Engineer: The target is acyl carrier protein from Bacteria candidate phyla: MASIEERVRDLVIEQLGVKPEDVTPEASFIDDLGADSLDTVELVMAFEEAFDLEIPDEDAEKMVTVGDAVKYLESRQTS

The starting antibody Fv, numbered sequentially along each chain, is: VH: EVKLVESGGGLVKPGGSLKLSCTASGITIGEYGMSWVRQIPEKRLEWVASIESGGGTYYPDSVKGRFTISRDNVRNILYLQMSSLRSEDTALYYCARGRFFKYWGQGTLVTVSS VL: DIVMTQAAFSNPVTLGTSASISCRSTKSLLRSNGRSPLYWYLQKPGQSPQLLIYQGSIRFSGVPDRFSSSGSGTDFTLRISRVEAEDVGVYYCAQSLGKSATFGGGTKLEIK

Predicted structure:
């Protein structure tokens, strides 16, 4: 089974059309990976679907980097 | 489980007003964008209003100035205030989550007829 | 304004065979990332619309893999392999390139 980090990386690569080597924990979706506002909304919906949860807009806004998303989704999966 | 239930539809004369409600459970509507979409009989779906979690509102030209989307985050209810109603506003009105309409209610029928 | 066009009826299909539903936009929906903000919804008889496919090709949770979408720029096709009786309904395409959404007129899937 793929780890949460691996699953997040795969979604980011697929959704943003970026190279795997550019998807690091420190990579910013907007500044480093070229996402615009539509891309970020659609990426959040992909996370909701993949992890079977609802992500409030306030929480989505705090997910600036790939690492932020991984930590968030890990915290939501511990219960 | 997310559930959206619309109410407040009915028969109204042209020029009249009506306020629709959408009661939500399974989500806190203040944390998401919310929308109204209508289905005109024998015609396609038409988006008519959205409200962002931060409070910004958006409308197509067909209803701008006549319809107002709002919400009560304490009661978890979305509203659509409609005024200056026309026969072409006759439709089944759905509330939906987001600008991509992830979840839909069952709709409430508004009929504008003299 | 971006106009989405669909035929009102599909060619009637036999259960277990494939169906295709076309959607055409007046403006290219292709973004620089290779994705199109095209959405497909199904409205079964007596029900509200439900999301099937988002971002042009990604199936929503719970949608069977016999549903797929393809297309480029202005021309899109929803394909339903092994059509089942429960697939009956009206299929809508929609675009969300800006802050507003526009829907096609819907295509009714007919089974002979």
């Amino acid at each position: 089974m793929a780890s949460i980090e691996e699953r997040v990386r795969d979604l980011v690569i697929e959704q943003l059309g970026v190279k795997p080597e550019d998807v690091t924990p420190e990579a910013s979706f907007i500044d480093d990976l070229g996402a615009d506002s539509l891309d970020t909304v659609e990426l959040v919906m992909a996370f909701e679907e993949a992890f079977d949860l609802e992500i409030p807009d306030e929480d989505a806004e705090k997910m600036v980097t790939v690492g932020d998303a991984v930590k968030y989704l890990e915290s939501r999966q511990t219960s | 489980e997310v559930k959206l239930v619309e109410s407040g539809g009915g028969l109204v004369k042209p020029g009249g007003s009506l306020k629709l409600s959408c009661t939500a459970s399974g989500i806190t509507i203040g944390e998401y964008g919310m929308s109204w979409v209508r289905q005109i009989p024998e015609k396609r779906l038409e988006w008519v209003a959205s409200i962002e979690s931060g409070g910004g509102t958006y409308y197509p030209d067909s209803v701008k100035g006549r319809f107002t989307i709002s919400r009560d985050n304490v009661r978890n209810i979305l509203y659509l205030q409609m005024s200056s109603l026309r026969s072409e506003d006759t439709a089944l009105y759905y509330c939906a989550r987001g600008r991509f309409f992830k979840y839909w209610g069952q709709g409430t029928l508004v009929t504008v007829s003299s | 304004d971006i106009v989405m066009t669909q035929a009102a009826f599909s060619n009637p299909v036999t259960l277990g065979t494939s169906a295709s539903i076309s959607c055409r936009s007046t403006k290219s929906l292709l973004r620089s990332n290779g994705r199109s903000p095209l959405y497909w919804y199904l409205q079964k008889p007596g029900q509200s619309p439900q999301l099937l496919i988002y971002q042009g090709s990604i199936r929503f949770s719970g949608v069977p893999d016999r549903f797929s979408s393809s297309g480029s720029g202005t021309d899109f096709t929803l394909r339903i392999s092994r059509v089942e009786a429960e697939d009956v309904g009206v299929y809508y395409c929609a675009q969300s390139l800006g802050k507003s959404a526009t829907f096609g007129g819907g295509t009714k899937l007919e089974i002979k």

Analyst: All structures and binding effects here are computed estimates that experiments would have to confirm.

Engineer: What happens with F to K at heavy position 100 and R to S at light position 31?

Analyst: Heavy F100 rests against target L38, V41, E42 and M45, while light R31 touches L38 and forms salt bridges with D36 and D39. The pair is predicted to be damaging, and no reliable pose emerges. Losing hydrophobic packing, charge pairing or both could be responsible.

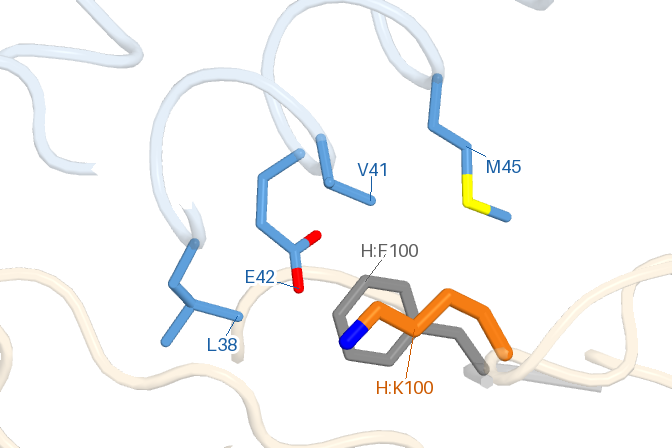
F to K at heavy position 100 beside target L38, V41, E42 and M45, with the old side chain gray, the new orange and target residues blue. These views use one predicted model apiece and draw its polar contacts as dashes; the discussion ignores those that don't recur across predictions.

Engineer: Back on the starting design, what about P to S at light position 37?

Analyst: The proline lies against target L38. The mutation is predicted to be tolerated, with no clear gain, so the starting design stays. Serine only grazes L38, suggesting that this packing contributes little.

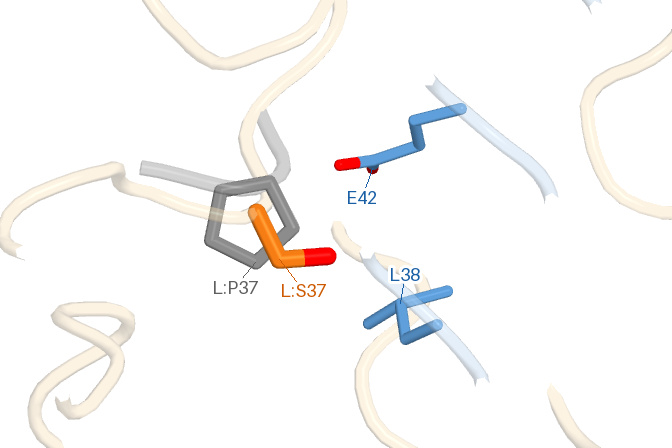
P to S at light position 37, near target L38 and E42.

Engineer: And E to D at heavy position 31, with I to K at light position 58 and F to W at light position 60?

Analyst: Heavy E31 touches target P56 and hydrogen-bonds to D57, backbone to backbone. Light I58 meets target Q15, and light F60 meets E49. The modelled interface improves, making this mutant the current lead. Heavy D31 keeps the same contacts, light K58 pairs with E14 and hydrogen-bonds to Q15, and light W60 covers M45 as well as E49. A positive charge and a broader ring plausibly suit this acidic, partly hydrophobic surface, though their contributions cannot be separated.

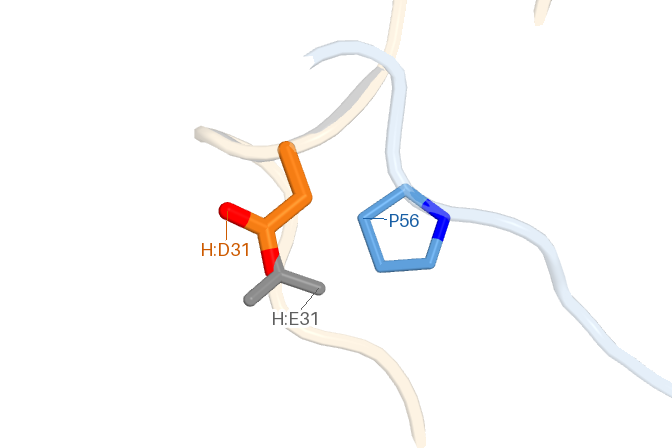
E to D at heavy position 31, beside target P56.

Engineer: In the light chain, how about Y to R at position 39, W to D at position 60 and L to M at position 97?

Analyst: Y39 hydrogen-bonds to target E42 and touches M45, W60 covers M45 and E49, and L97 grazes L38. This combination is computed to be strongly unfavorable and yields no dependable pose. It may suffer from stripping aromatic rings off M45 or from placing an acid near E49.

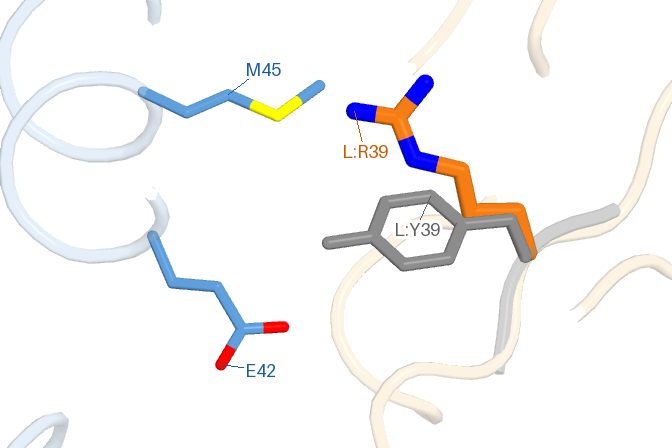
Y to R at light position 39, laid onto the earlier pose near target E42 and M45.

Engineer: What does S to R at light position 32 do?

Analyst: The serine has no steady contact with the target. Arginine is predicted to be advantageous and joins the current lead. It only brushes target G34, and light N33 loses its hydrogen bond to D39, so the contacts don't explain the gain. Attraction to the nearby acids is one possibility.

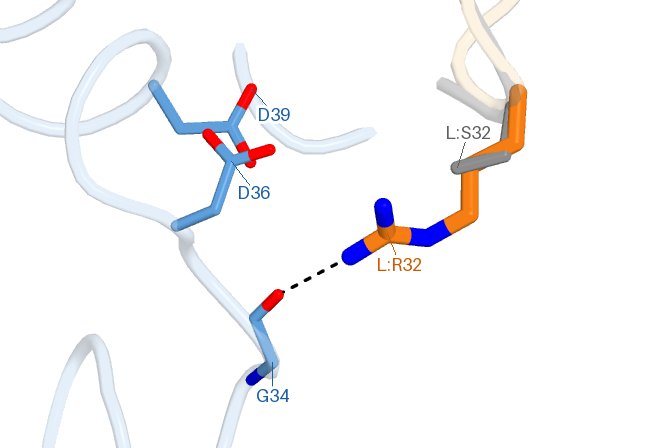
S to R at light position 32, near target G34, D36 and D39.

Engineer: And S to N at light position 61?

Analyst: S61 hydrogen-bonds to target E49. The modelled interface is about as good as before, so serine stays. Asparagine touches E49 and bonds to its backbone and to D52, perhaps just exchanging comparable polar interactions.

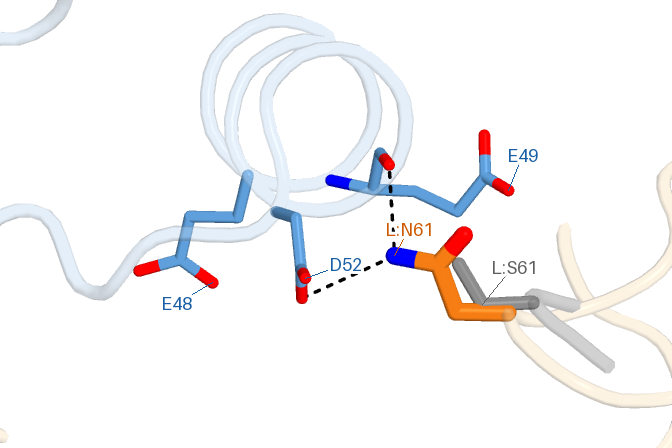
S to N at light position 61, near target E48, E49 and D52.

Engineer: What if D to N at heavy position 31 comes with P to S at light position 37?

Analyst: Heavy D31 touches target P56 and bonds to the D57 backbone, while light P37 leans on L38. Together the mutations are computed to be favorable, and both enter the current lead. Heavy N31 keeps the same contacts. Light S37 now hydrogen-bonds to target E42, and light N33 gains contacts with Q15 and the E14 backbone. A better-seated light CDR1 loop may be the reason.

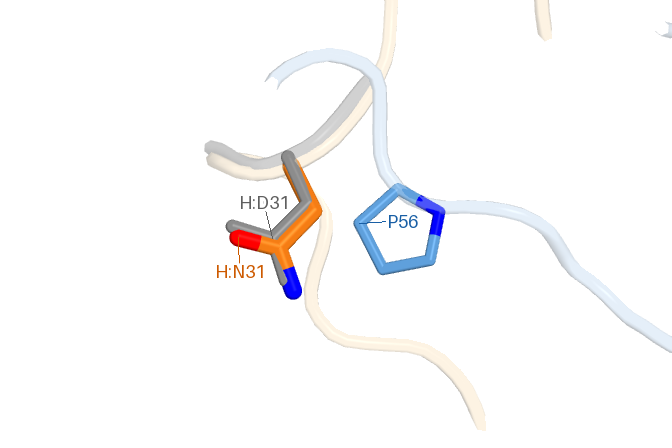
D to N at heavy position 31, beside target P56.

Engineer: How do R to H at light position 35 and W to L at light position 60 fare?

Analyst: R35 makes a salt bridge with target E14, and W60 spans M45 and E49. The modelled interface deteriorates sharply. Histidine reaches Q15 and the E14 backbone but makes no salt bridge, leucine misses M45, and light S37 lets go of E42. Lost charge and reduced packing could each contribute.

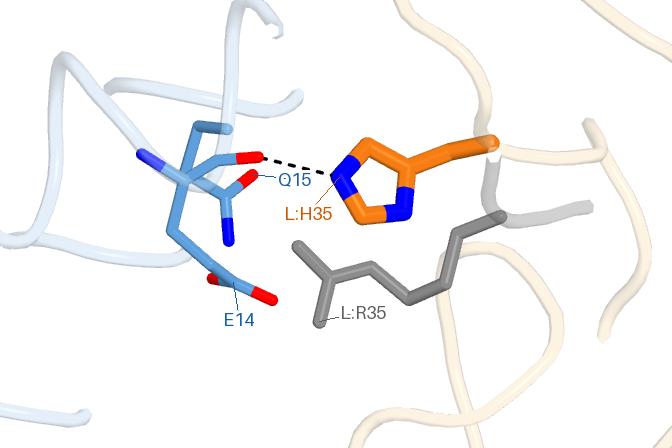
R to H at light position 35, near target E14 and Q15.

Engineer: What about reversing just one mutation, N to D at heavy position 31?

Analyst: N31 touches target P56 and bonds through its backbone to D57. The reversal is predicted to be tolerated, with little change, and asparagine stays. Aspartate makes the same contacts, as expected of a backbone bond. This points to light S37 as the source of the earlier paired gain, although it made no difference in the starting design.

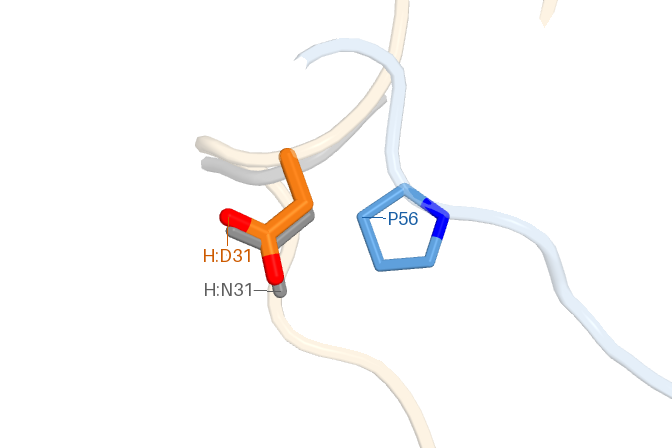
N to D at heavy position 31, beside target P56.

Engineer: And R to Y at light position 32?

Analyst: In the current lead, R32 touches target G34 and hydrogen-bonds to the backbones of L16, L33 and G34. Tyrosine is predicted to be highly damaging. It finds no steady contact, and light N33 loses its bond to E14. Arginine's long, flexible hydrogen-bond donor probably reaches backbone oxygens that neither tyrosine nor serine can.

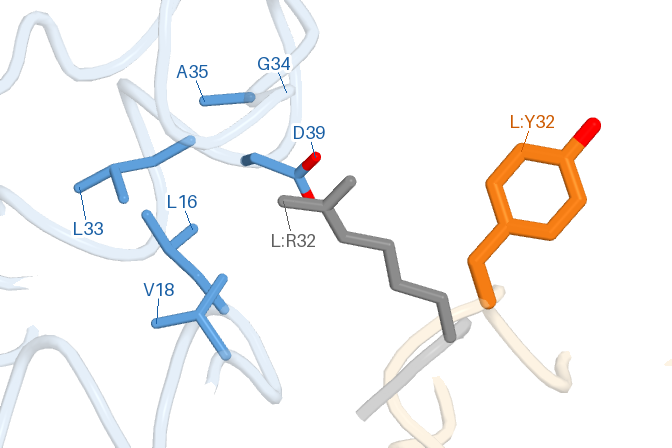
R to Y at light position 32, near target L16, L33 and G34.

Engineer: What comes of N to R at light position 33?

Analyst: N33 lies against target Q15 and bonds to the backbones of E14 and Q15. The result is computed to be neutral, so the current lead stands. Arginine settles against E14 and G17, while light R35 loses its E14 salt bridge and light R31 gains one with E42. These changes seem to cancel.

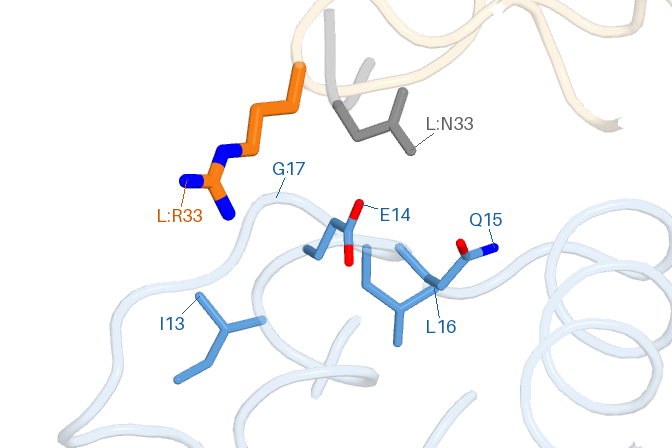
N to R at light position 33, near target E14, Q15 and G17.

Engineer: Take S to T at heavy position 53, S to A at light position 37 and W to F at light position 60. What follows?

Analyst: Heavy S53 hydrogen-bonds to target D57, light S37 does so to E42, and light W60 covers M45 and E49. The mutant is computed to be very unfavorable. Threonine touches D57 without bonding, alanine makes no stable contact, and phenylalanine still meets M45 and E49. The missing hydrogen bonds are plausible causes, but the smaller ring may matter too.

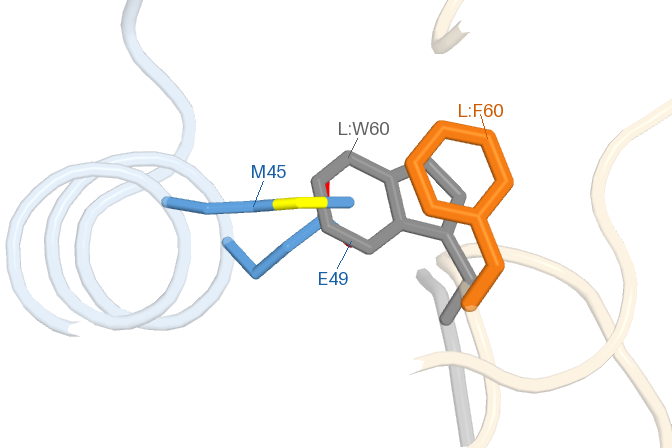
W to F at light position 60, beside target M45 and E49.

Engineer: How about Y to Q at heavy position 32?

Analyst: The tyrosine lies along target E54, I55 and P56. Here the modelled interface deteriorates greatly. Glutamine touches D57 instead, and heavy S53 trades D57 for E61. The flat ring probably holds this target loop in register, and new polar contacts nearby do not compensate.

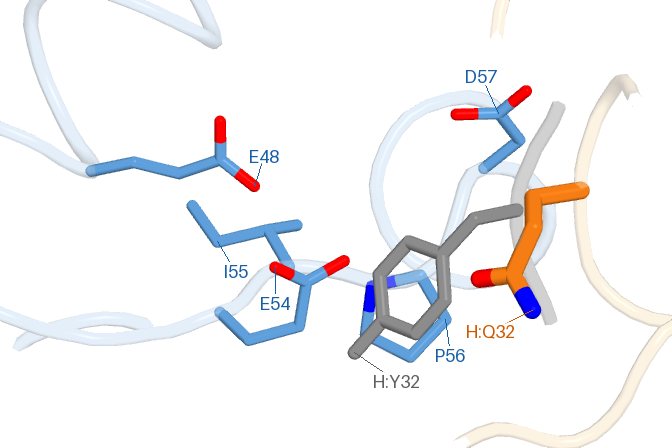
Y to Q at heavy position 32, near target E54, I55, P56 and D57.

Engineer: And Y to H at light position 39 with L to W at light position 97?

Analyst: Y39 bonds to target E42 and touches M45, whereas L97 hardly reaches L38. The pair is predicted to be severely damaging, leaving no trustworthy pose. Histidine may be too short to do tyrosine's job, or tryptophan may crowd the interface.

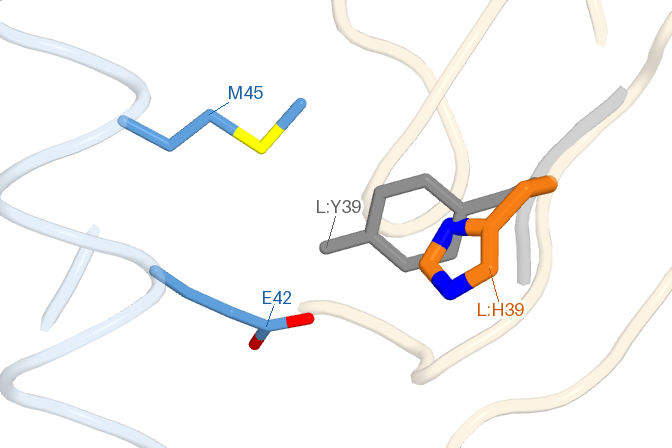
Y to H at light position 39, laid onto the earlier pose near target E42 and M45.

Engineer: What about R to A at light position 35 and S to W at light position 37?

Analyst: R35 pairs with target E14, and S37 bonds to E42. This mutant is computed to be heavily unfavorable, and its placement is uncertain. Alanine cannot make the salt bridge, and tryptophan may not fit in serine's space, though neither effect is isolated.

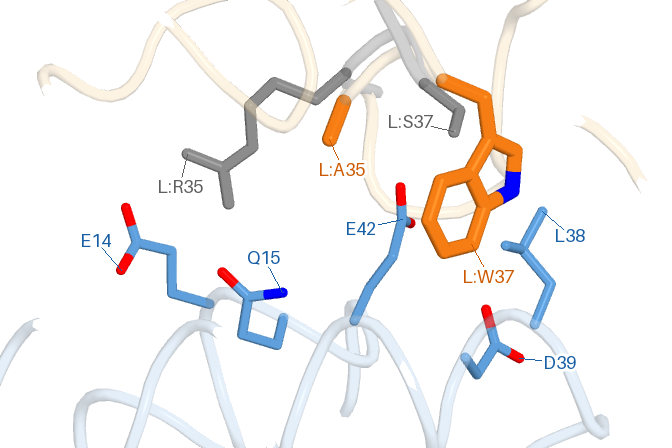
R to A at light position 35 and S to W at light position 37, laid onto the earlier pose near target E14, L38 and E42.

Engineer: What does L to F at light position 97 do alone?

Analyst: Leucine just skims target L38. Phenylalanine is predicted to be tolerated without clear benefit, so leucine stays. The ring does settle against L38, but extra packing at this spot appears to add little.

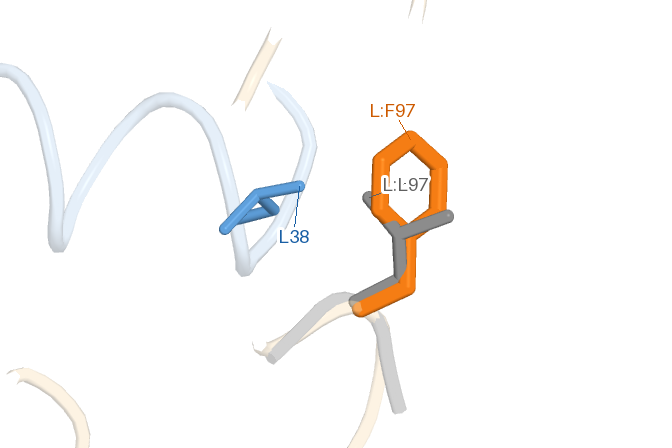
L to F at light position 97, beside target L38.

Engineer: And R to Y at light position 31 with N to D at light position 33?

Analyst: R31 touches target L38 and pairs with D36 and D39, while N33 bonds to the E14 and Q15 backbones. The modelled interface deteriorates drastically. The pose shifts, leaving tyrosine against E54, aspartate barely at D57, and light R35 parted from E14. Removing a positive charge while adding a negative one likely mismatches this acidic surface.

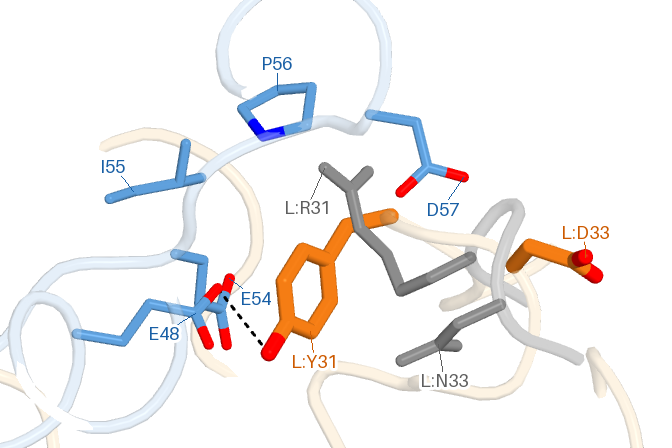
R to Y at light position 31 and N to D at light position 33, with the old binder laid onto the new pose near target E54 and D57.

Engineer: What about S to G at light position 37?

Analyst: The serine hydroxyl bonds to target E42. Glycine is computed to be unfavorable, so serine stays. Glycine makes no lasting contact, and a new salt bridge from light R31 to E42 apparently fails to replace the hydroxyl's bond.

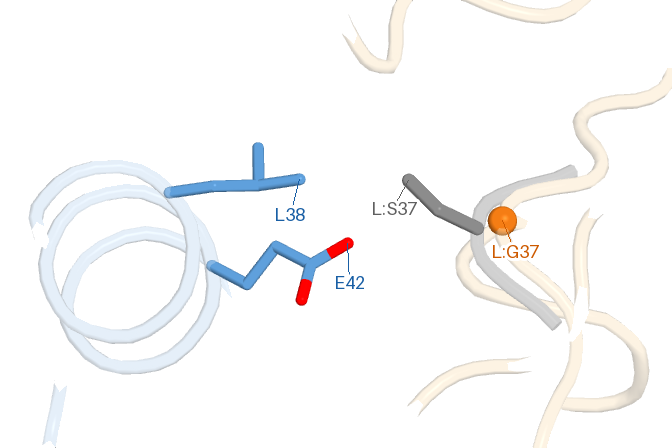
S to G at light position 37, near target L38 and E42.

Engineer: Which design comes out best overall?

Analyst: The current lead, which carries heavy N31 and light R32, S37, K58 and W60. It has a confidently modelled interface and is predicted to be far better than the start: VH: EVKLVESGGGLVKPGGSLKLSCTASGITIGNYGMSWVRQIPEKRLEWVASIESGGGTYYPDSVKGRFTISRDNVRNILYLQMSSLRSEDTALYYCARGRFFKYWGQGTLVTVSS VL: DIVMTQAAFSNPVTLGTSASISCRSTKSLLRRNGRSSLYWYLQKPGQSPQLLIYQGSKRWSGVPDRFSSSGSGTDFTLRISRVEAEDVGVYYCAQSLGKSATFGGGTKLEIK

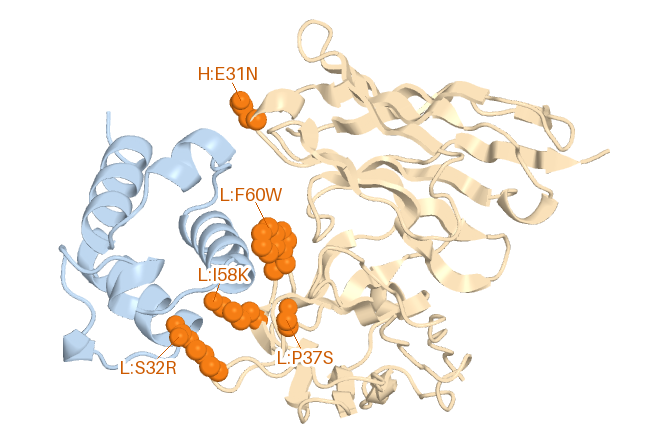
The final complex, with the target pale blue, the binder pale orange and side chains that differ from the start as orange spheres.

Engineer: What does this target want from a binder?

Analyst: The predictions favor positive charges and hydrogen-bond donors facing its acids, with aromatic rings on its hydrophobic patches. The clearest single-position evidence supports heavy Y32 along target E54 to P56, light R32 at the backbones of L16, L33 and G34, and light S37's small hydroxyl at E42.

Combined mutations suggest keeping heavy F100 and light Y39 and W60 around target M45, light R31 at D36 and D39, light R35 and K58 at E14, and heavy S53 at D57. Heavy R97 and K102 pair with target E48 and E54 but are untested. Heavy position 31 and light positions 33, 61 and 97 allow some variation.

The predictions argue against giving up those aromatic rings, removing positive charge from the light CDR1 loop, and probably against adding acids at light positions 33 and 60 or bulk at light position 37.